# A nanobody against a poppy stress-inducible protein

The target is a stress-inducible protein from Papaver, the poppy genus, and the chain used here may be a single domain of it.

Target sequence: MKGAEAFQEKQYSLAALWYSKALEIAPTDATLLSNRSSCHAYKQKGLEALKDATECISLRPDWPKAHYRAGVALSILKMYGKAADAFLKGLKLDPENKELEDAFRMLMKLD

The starting binder is a nanobody of 113 residues, numbered sequentially rather than by an antibody convention.

Starting sequence: QVQLQESGGGLVQPGGSLRLSCAASGTTFSTNLVGWYRQAPGKERELVASIGSSGNTYYAESVEGRFTISRDNVKNTLYLQMNSLKPEDTAMYYCRDADTRSWGQGTQVTVSS

Here is the predicted structure of the unmutated complex.
């Protein structure tokens, strides 16, 4: 996939463009929305990342990754109460998920 | 100006119970990530429990099953019910609001025979 190749090369804007092209063809593909949310998050585009993650949740509410994407986007937006809720929702769906556990713990760590 | 005021600490025997409170002003707990931390002498401050805006909770393994975090959104107050207390729970307990990066001054809990 051309978007995945761009992502692996850390060309996140290019990856997002390819995912956007794919979404024109398959607008309800939750995997594509999750991938584009990740691209936006790497670019620190919190609002765009959240929009894609929210649509991803709407399509797949029982998918832990969708809630992870929302938590990351909300953290970029500094909405930490809502970010924690998103990560904890993902953990409720997959209690042994280390990615979600680590993200939640990082959120709660303070200096 | 955010102010967090803890209360409810004290001296208690092993197996006893305490209920901590944290009254907040200048912030709204119902929309924030809020929680309890503790710090024993010579140790790092550690997360004890937290509660998110939708009411989902998290507990440190060492307190799960014994402690219960809760929130009263009308009173803007965070609680920690501590049951089956052990000497290792002895610490200064702090209220934390992550969204405002605010800490309370702490309340001492001492569990001793």
């Amino acid at each position: 996939m051309k978007g995945a190749e761009a992502f692996q090369e850390k060309q996140y804007s290019l990856a997002a463009l390819w995912y956007s092209k794919a979404l024109e063809i398959a607008p309800t593909d939750a995997t594509l929305l999750s991938n584009r949310s990740s691209c936006h998050a790497y670019k620190q585009k919190g609002l765009e990342a959240l929009k894609d993650a929210t649509e991803c949740i709407s399509l797949r509410p029982d998918w832990p990754k969708a809630h992870y994407r929302a938590g990351v986007a909300l953290s970029i937006l500094k909405m930490y109460g809502k970010a924690a809720d998103a990560f904890l929702k993902g953990l409720k769906l997959d209690p042994e998920n280390k990615e979600l556990e680590d993200a939640f713990r990082m959120l709660m760590k303070l200096d | 100006q955010v102010q967090l005021q803890e209360s409810g600490g004290g001296l208690v025997q092993p197996g006893g119970s305490l209920r901590l409170s944290c009254a907040a002003s200048g912030t709204t707990f119902s929309t924030n990530l809020v929680g309890w931390y503790r710090q024993a002498p010579g140790k790092e401050r550690e997360l004890v429990a937290s509660i998110g805006s939708s009411g989902n909770t998290y507990y440190a393994e060492s307190v799960e099953g014994r402690f219960t975090i809760s929130r009263d959104n009308v009173k803007n107050t965070l609680y920690l019910q501590m049951n089956s207390l052990k000497p290792e729970d002895t610490a200064m307990y702090y209220c934390r609001d992550a969204d405002t990066r605010s800490w309370g001054q702490g309340t001492q809990v001492t569990v001793s025979s």

The site lies on helices near the target's C-terminus. It offers the hydrophobic side chains of Tyr80, Ala84, Leu88, Leu91, Phe104 and Met108, along with charged ones such as Asp85, Lys89, Lys92, Glu101, Arg105 and the terminal Asp111. At the outset, the binder's Leu33, Leu47 and Ser50 rest against Met108, and its Ser53 and Ser54 hydrogen-bond to Asp85.

Every structure and outcome here comes from computation, with no laboratory measurement behind it. Each trial mutates the best design so far, called the incumbent, and is compared with it.

## Trial 1: Asn32 to Asp and Ser54 to Asp

With Asn32 to Asp in CDR1 and Ser54 to Asp in CDR2, predicted binding is much stronger. Asn32 only grazes the target's Gly81, whereas Asp32 lies against Gly81 and Lys82 and forms a salt bridge with the lysine. Position 54 trades its hydrogen bonds to the target's Asp85 for a salt bridge with Lys89.

The binder also shifts, bringing its Leu33 against the target's Asp85, Leu88 and Phe104. Either charge pair or the new seating could account for the gain. Both mutations enter the incumbent.

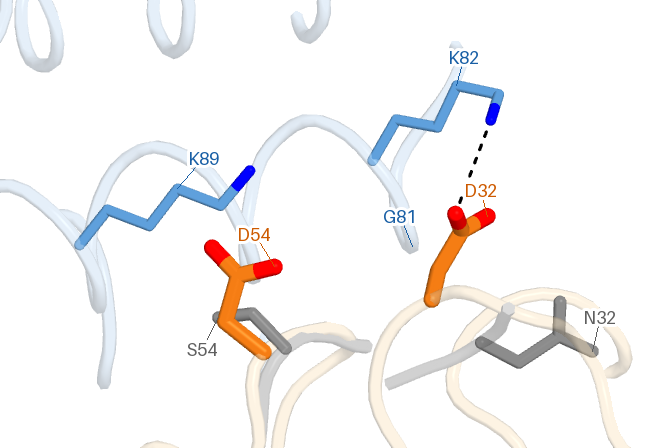
Asn32 to Asp and Ser54 to Asp near the target's Gly81, Lys82 and Lys89, with the old binder laid onto the new pose, old side chains gray, new ones orange and target residues blue. These views use one predicted model apiece and draw its polar contacts as dashes; the text counts only contacts that most of the models share.

## Trial 2: Asp32 to Arg

Reversing the charge with Asp32 to Arg is expected to help. The salt bridge to the target's Lys82 disappears, and the arginine finds no lasting partner. The binder's Asp54 also loses its salt bridge, now resting against Lys89 and close to the like-charged Asp85, while the binder's Leu47 gains contact with the target's Phe104.

These contacts do not readily explain the improvement, but they suggest that neither salt bridge is essential. Arg32 is carried forward.

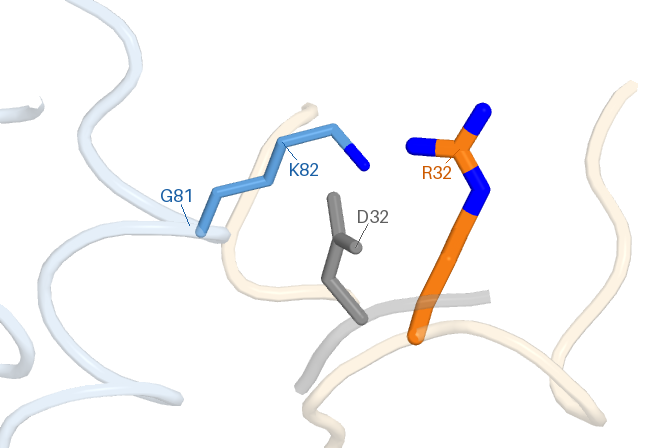
Asp32 to Arg, shown with the target's Gly81 and Lys82.

## Trial 3: Gly52 to Ser and Ser53 to Thr

Two CDR2 mutations, Gly52 to Ser and Ser53 to Thr, make predicted binding much weaker. Position 52 only brushes the target's Asp85 and Leu88 with either residue. Ser53 hydrogen-bonds to Asp85 through both backbone and side chain, and Thr53 keeps neither bond despite having a hydroxyl. The added bulk may displace the loop, though the blame cannot be divided between the two mutations. The incumbent stands.

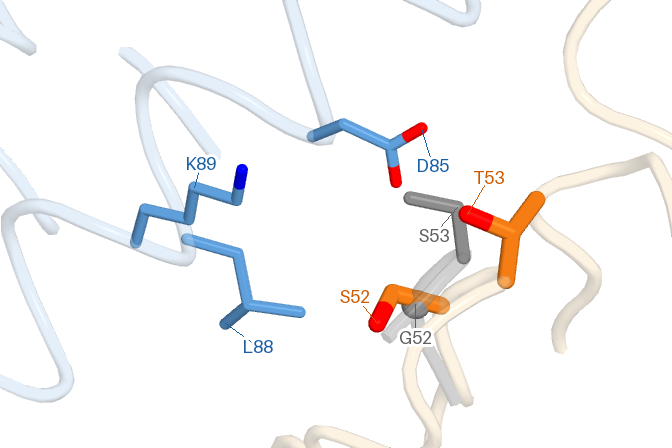
Gly52 to Ser and Ser53 to Thr beside the target's Asp85, Leu88 and Lys89.

## Trial 4: Gly52 to Ala

On its own, Gly52 to Ala is expected to hurt badly. Alanine makes the same marginal contact with the target's Asp85 and Leu88, yet the unchanged Ser53 next door loses its hydrogen bonds to Asp85, and the binder's Leu33 loses contact with that residue too. One methyl group appears enough to disturb the loop, either because space is tight or because the backbone needs a shape that glycine adopts most easily. Gly52 stays.

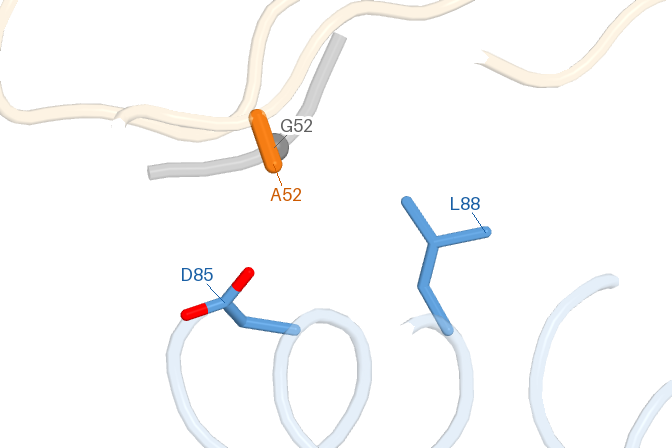
Gly52 to Ala beside the target's Asp85 and Leu88.

## Trial 5: Tyr58 to Trp

Tyr58 to Trp, in CDR2, leaves predicted binding about the same. Tyrosine lies against the target's Leu91, Glu101, Phe104 and Arg105, hydrogen-bonding to Glu101 and Arg105. Tryptophan keeps the bond to Glu101 and the packing with Phe104 and Arg105. The larger ring seems to fit without adding anything, and the incumbent retains tyrosine.

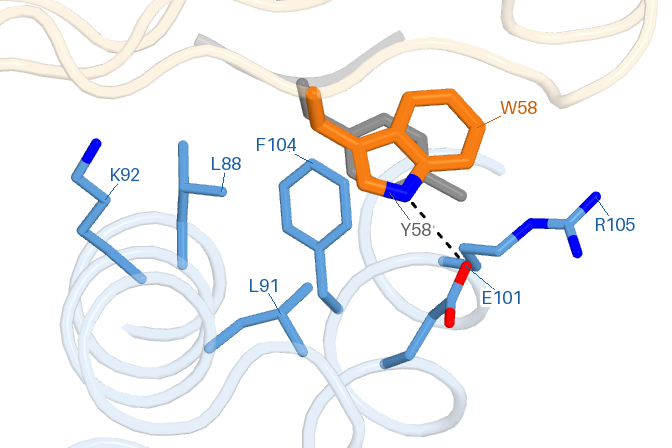
Tyr58 to Trp among the target's Leu91, Glu101, Phe104 and Arg105.

## Trial 6: Leu33 to Ser and Tyr58 to Val

Predicted binding is far weaker when Leu33 to Ser accompanies Tyr58 to Val. Ser33 gains a hydrogen bond to the target's Asp85 but no longer reaches Phe104. Val58 touches only Phe104, giving up the tyrosine's other packing and its hydrogen bonds. The binder's Leu47 also comes away from Phe104. Shrinking both side chains probably leaves the hydrophobic surface poorly covered, and the pair is discarded.

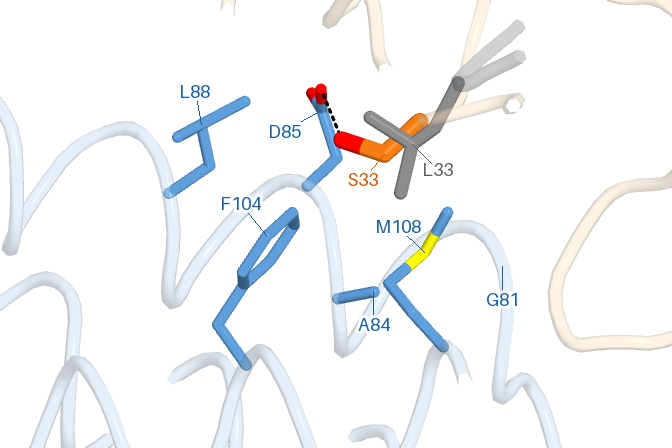
Leu33 to Ser, shown with the target's Ala84, Asp85, Phe104 and Met108.

## Trial 7: Tyr58 to Phe

Removing a hydroxyl by Tyr58 to Phe is expected to make little difference. The hydrogen bonds to the target's Glu101 and Arg105 vanish, while the ring still meets Leu91, Glu101, Phe104 and Arg105. This suggests that the value of position 58 lies mainly in ring packing. The incumbent is unchanged.

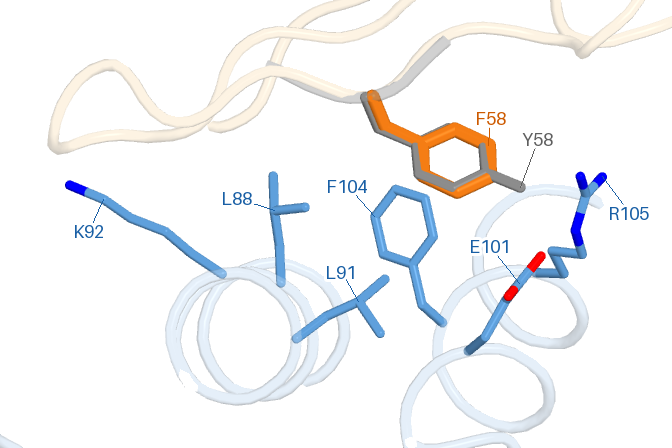
Tyr58 to Phe among the target's Leu91, Glu101, Phe104 and Arg105.

## Trial 8: Arg96 to Thr

After Arg96 to Thr, at the base of CDR3, predicted binding is essentially level. Arginine hydrogen-bonds to the backbone of the target's Met108 and Leu110 and forms a salt bridge with Asp111, whereas threonine merely skims Leu110. The binder's Tyr37 gains contact with Leu110, which may compensate. Polar bonds at a chain end may also be worth little, since water competes for them. Arg96 remains.

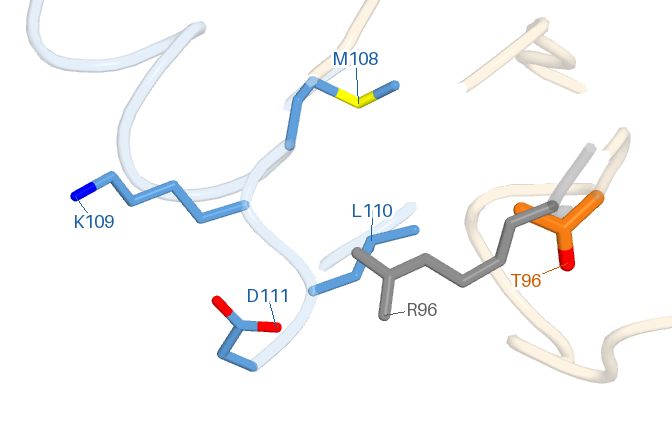
Arg96 to Thr beside the target's Met108, Leu110 and Asp111.

## Trial 9: Gly52 to Arg

Gly52 to Arg is expected to hurt severely. Glycine sits at the edge of contact with the target's Asp85 and Leu88, but with arginine the complex cannot be modelled reliably, so no new contacts can be described. Nearby Asp85 might seem a natural partner for arginine, yet the result agrees with the earlier signs that this position has no room for a side chain. The mutation is dropped.

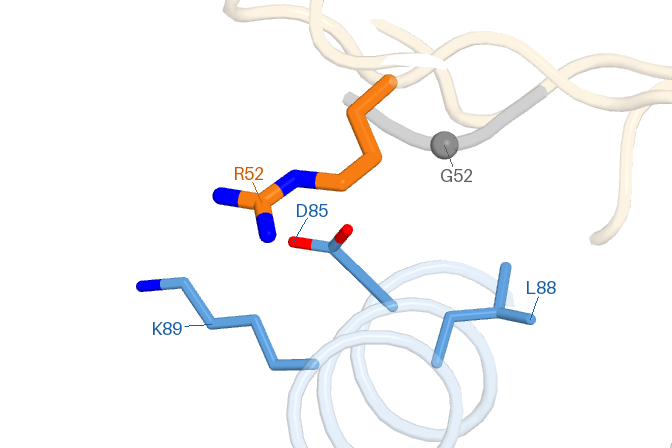
Gly52 to Arg, shown with the target's Asp85, Leu88 and Lys89.

## Trial 10: Leu33 to His

Predicted binding is stronger with Leu33 to His in CDR1. Leucine rests against the target's Ala84, Asp85, Phe104 and Met108. Histidine keeps Ala84, Phe104 and Met108, adds Gly81 and Leu88, and hydrogen-bonds to Asp85. Elsewhere, the binder's Tyr58 reaches the target's Leu88, and its Arg101 settles against Tyr80.

A polar ring plausibly suits this boundary between a hydrophobic patch and a carboxylate. Ser33 makes a bond to Asp85 too, but covers less of the patch. His33 joins the incumbent.

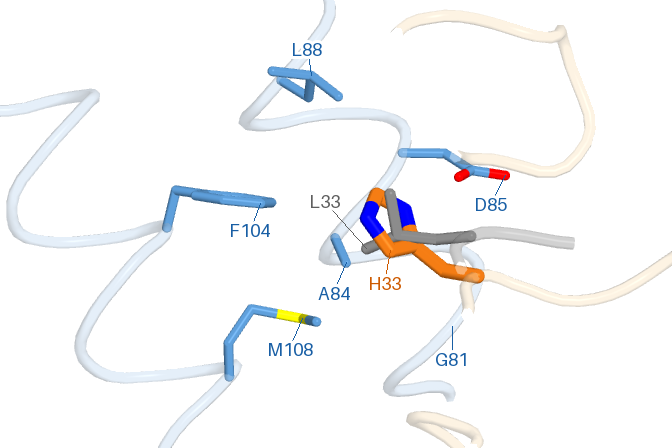
Leu33 to His among the target's Gly81, Ala84, Asp85, Leu88, Phe104 and Met108.

## Trial 11: His33 to Leu and Arg101 to Gly

Combining His33 to Leu with Arg101 to Gly, in CDR3, makes predicted binding much weaker. Leu33 lacks the hydrogen bond to the target's Asp85 and the contacts with Gly81, Leu88 and Phe104. Gly101 replaces none of the arginine's packing against the target's Tyr80 and Leu110, nor its bond to the backbone of Asp111.

The previous trial shows that undoing His33 carries a cost. The larger change here hints that Arg101 contributes as well, and the incumbent keeps both residues.

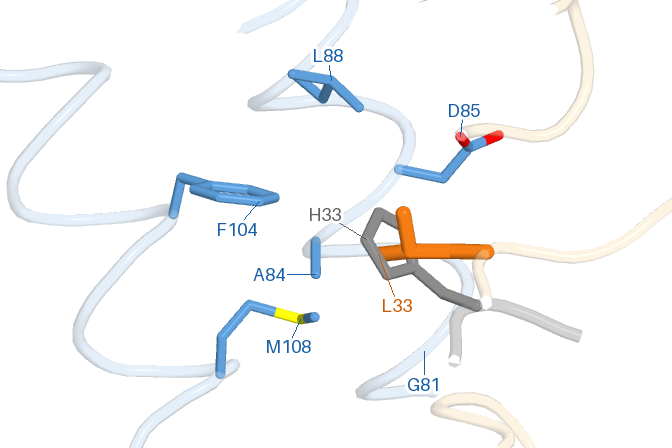
His33 to Leu, shown with the target's Ala84, Asp85, Leu88, Phe104 and Met108.

## Trial 12: Arg96 to Tyr

Arg96 to Tyr is expected to hurt. Tyrosine leans on the target's Met108 in place of the arginine's backbone bonds and salt bridge. The binder's Asp99 and Arg101 also lose hydrogen bonds to the backbone of Tyr80 and Asp111, respectively. Threonine gives up the same arginine bonds without penalty in an earlier incumbent, so the likelier cause is a bulky ring unsettling CDR3. Tyr96 is not adopted.

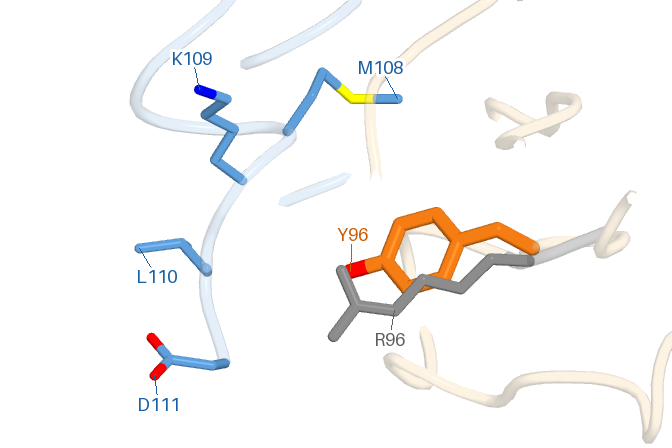
Arg96 to Tyr beside the target's Met108, Leu110 and Asp111.

## Trial 13: Tyr58 to Trp

Tyr58 to Trp, now alongside His33, leaves predicted binding about where it is. Tryptophan preserves packing with the target's Leu88, Phe104 and Arg105, but loses Leu91 and the hydrogen bonds to Glu101 and Arg105. Again an aromatic face appears sufficient, and the incumbent holds.

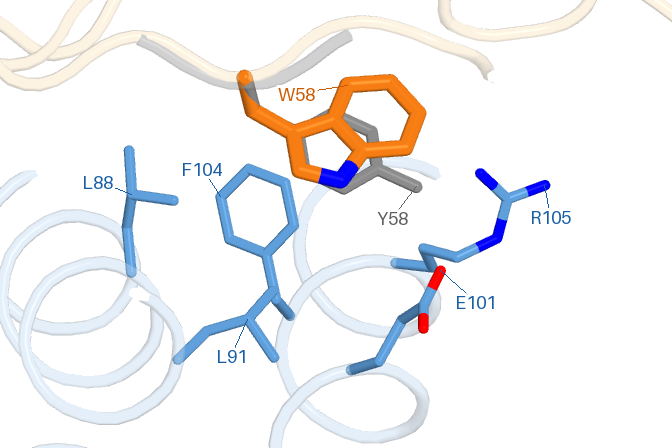
Tyr58 to Trp among the target's Leu88, Leu91, Phe104 and Arg105.

## Trial 14: Thr57 to Pro and Tyr58 to Lys

With Thr57 to Pro and Tyr58 to Lys in CDR2, predicted binding is weaker. The backbone of Thr57 hydrogen-bonds to the target's Lys92, while proline makes no lasting contact. Lys58 still lies along the target's Leu88, Leu91 and Phe104 and forms a salt bridge with Glu101, but loses Arg105. The proline's backbone constraint, the missing ring or both could be responsible. Neither mutation is kept.

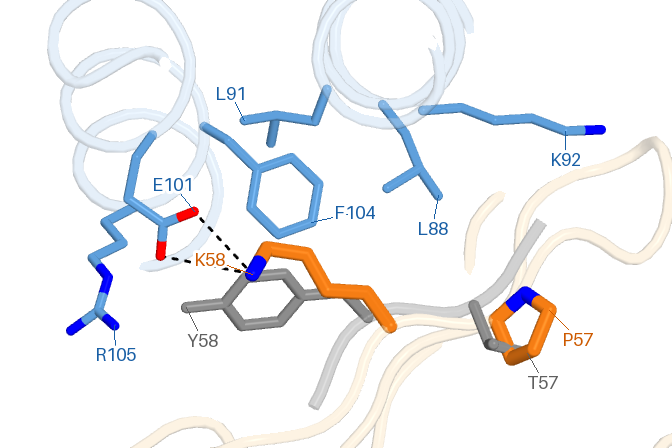
Thr57 to Pro and Tyr58 to Lys near the target's Leu88, Lys92, Glu101 and Phe104.

## Trial 15: Thr57 to Asp

Thr57 to Asp is expected to have little effect. Aspartate preserves the backbone bond to the target's Lys92 and adds a salt bridge with it, while the binder's His33 loses contact with Leu88. The new charge pair may only repay the cost of shedding water from both groups. Thr57 stays in the incumbent.

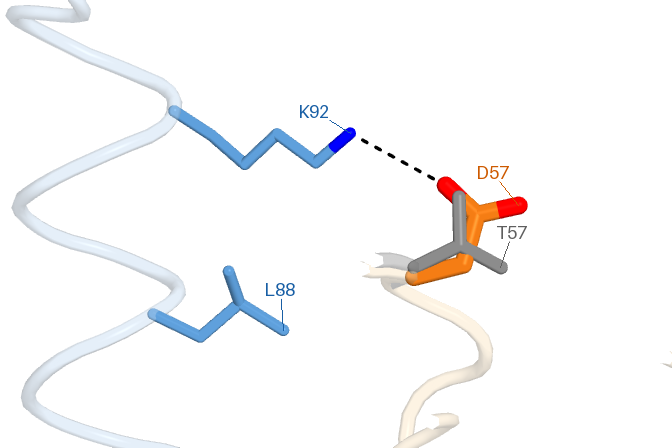
Thr57 to Asp beside the target's Leu88 and Lys92.

## Trial 16: Ser50 to Gly and Tyr58 to Asn

Together, Ser50 to Gly and Tyr58 to Asn in CDR2 are expected to hurt greatly. Gly50 loses the serine's faint contact with the target's Phe104 and Met108, and Asn58 retains only Leu88. The binder's His33, Tyr37 and Leu47 all lose interactions with Met108, suggesting that the hydrophobic center loosens as a whole. Neither mutation is tested alone, and the incumbent stands.

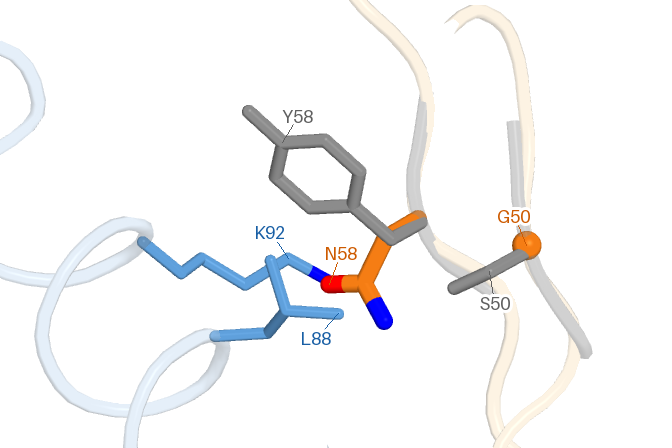
Ser50 to Gly and Tyr58 to Asn near the target's Leu88 and Lys92, with the old binder laid onto the new pose.

## The final design

The best design is the incumbent from trial 10, which differs from the start by Asn32 to Arg, Leu33 to His and Ser54 to Asp. Its predicted binding is much stronger than that of the starting nanobody, and its interface is modelled with confidence.

Final sequence: QVQLQESGGGLVQPGGSLRLSCAASGTTFSTRHVGWYRQAPGKERELVASIGSDGNTYYAESVEGRFTISRDNVKNTLYLQMNSLKPEDTAMYYCRDADTRSWGQGTQVTVSS

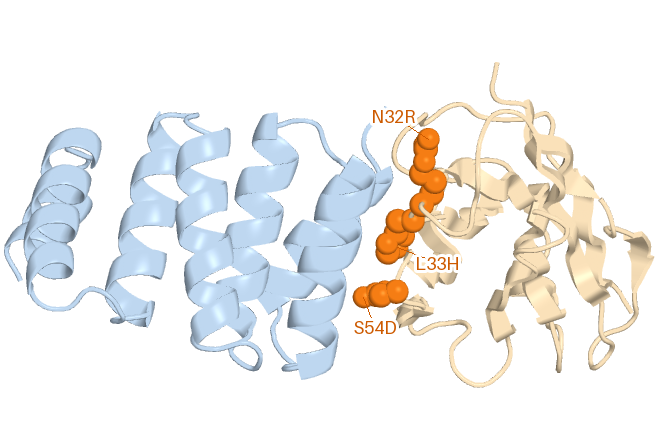
The whole final complex, with the target pale blue, the binder pale orange and the side chains that differ from the start as orange spheres.

## What this target wants from a binder

The predictions favor close coverage of the target's Leu88, Phe104 and Met108, supplied by the binder's His33, Leu47 and Tyr58. At position 33 they prefer histidine, which both packs and hydrogen-bonds to Asp85. At position 58, tyrosine, phenylalanine and tryptophan perform alike. Every non-aromatic replacement there fares worse, although each comes with a second mutation.

In CDR2, the predictions favor glycine at position 52, with Ser53 placed to hydrogen-bond to the target's Asp85. In CDR3, Arg101 appears worth keeping against Tyr80 and Leu110, and position 96 accepts arginine or threonine.

Salt bridges are a poor guide here. Arginine at position 32 outperforms an aspartate that forms one, Asp54 persists without its own, and adding one at position 57 brings no predicted gain. The changes to avoid are a side chain at position 52, a bulky ring at position 96, and shrinking the residues that cover the hydrophobic patch.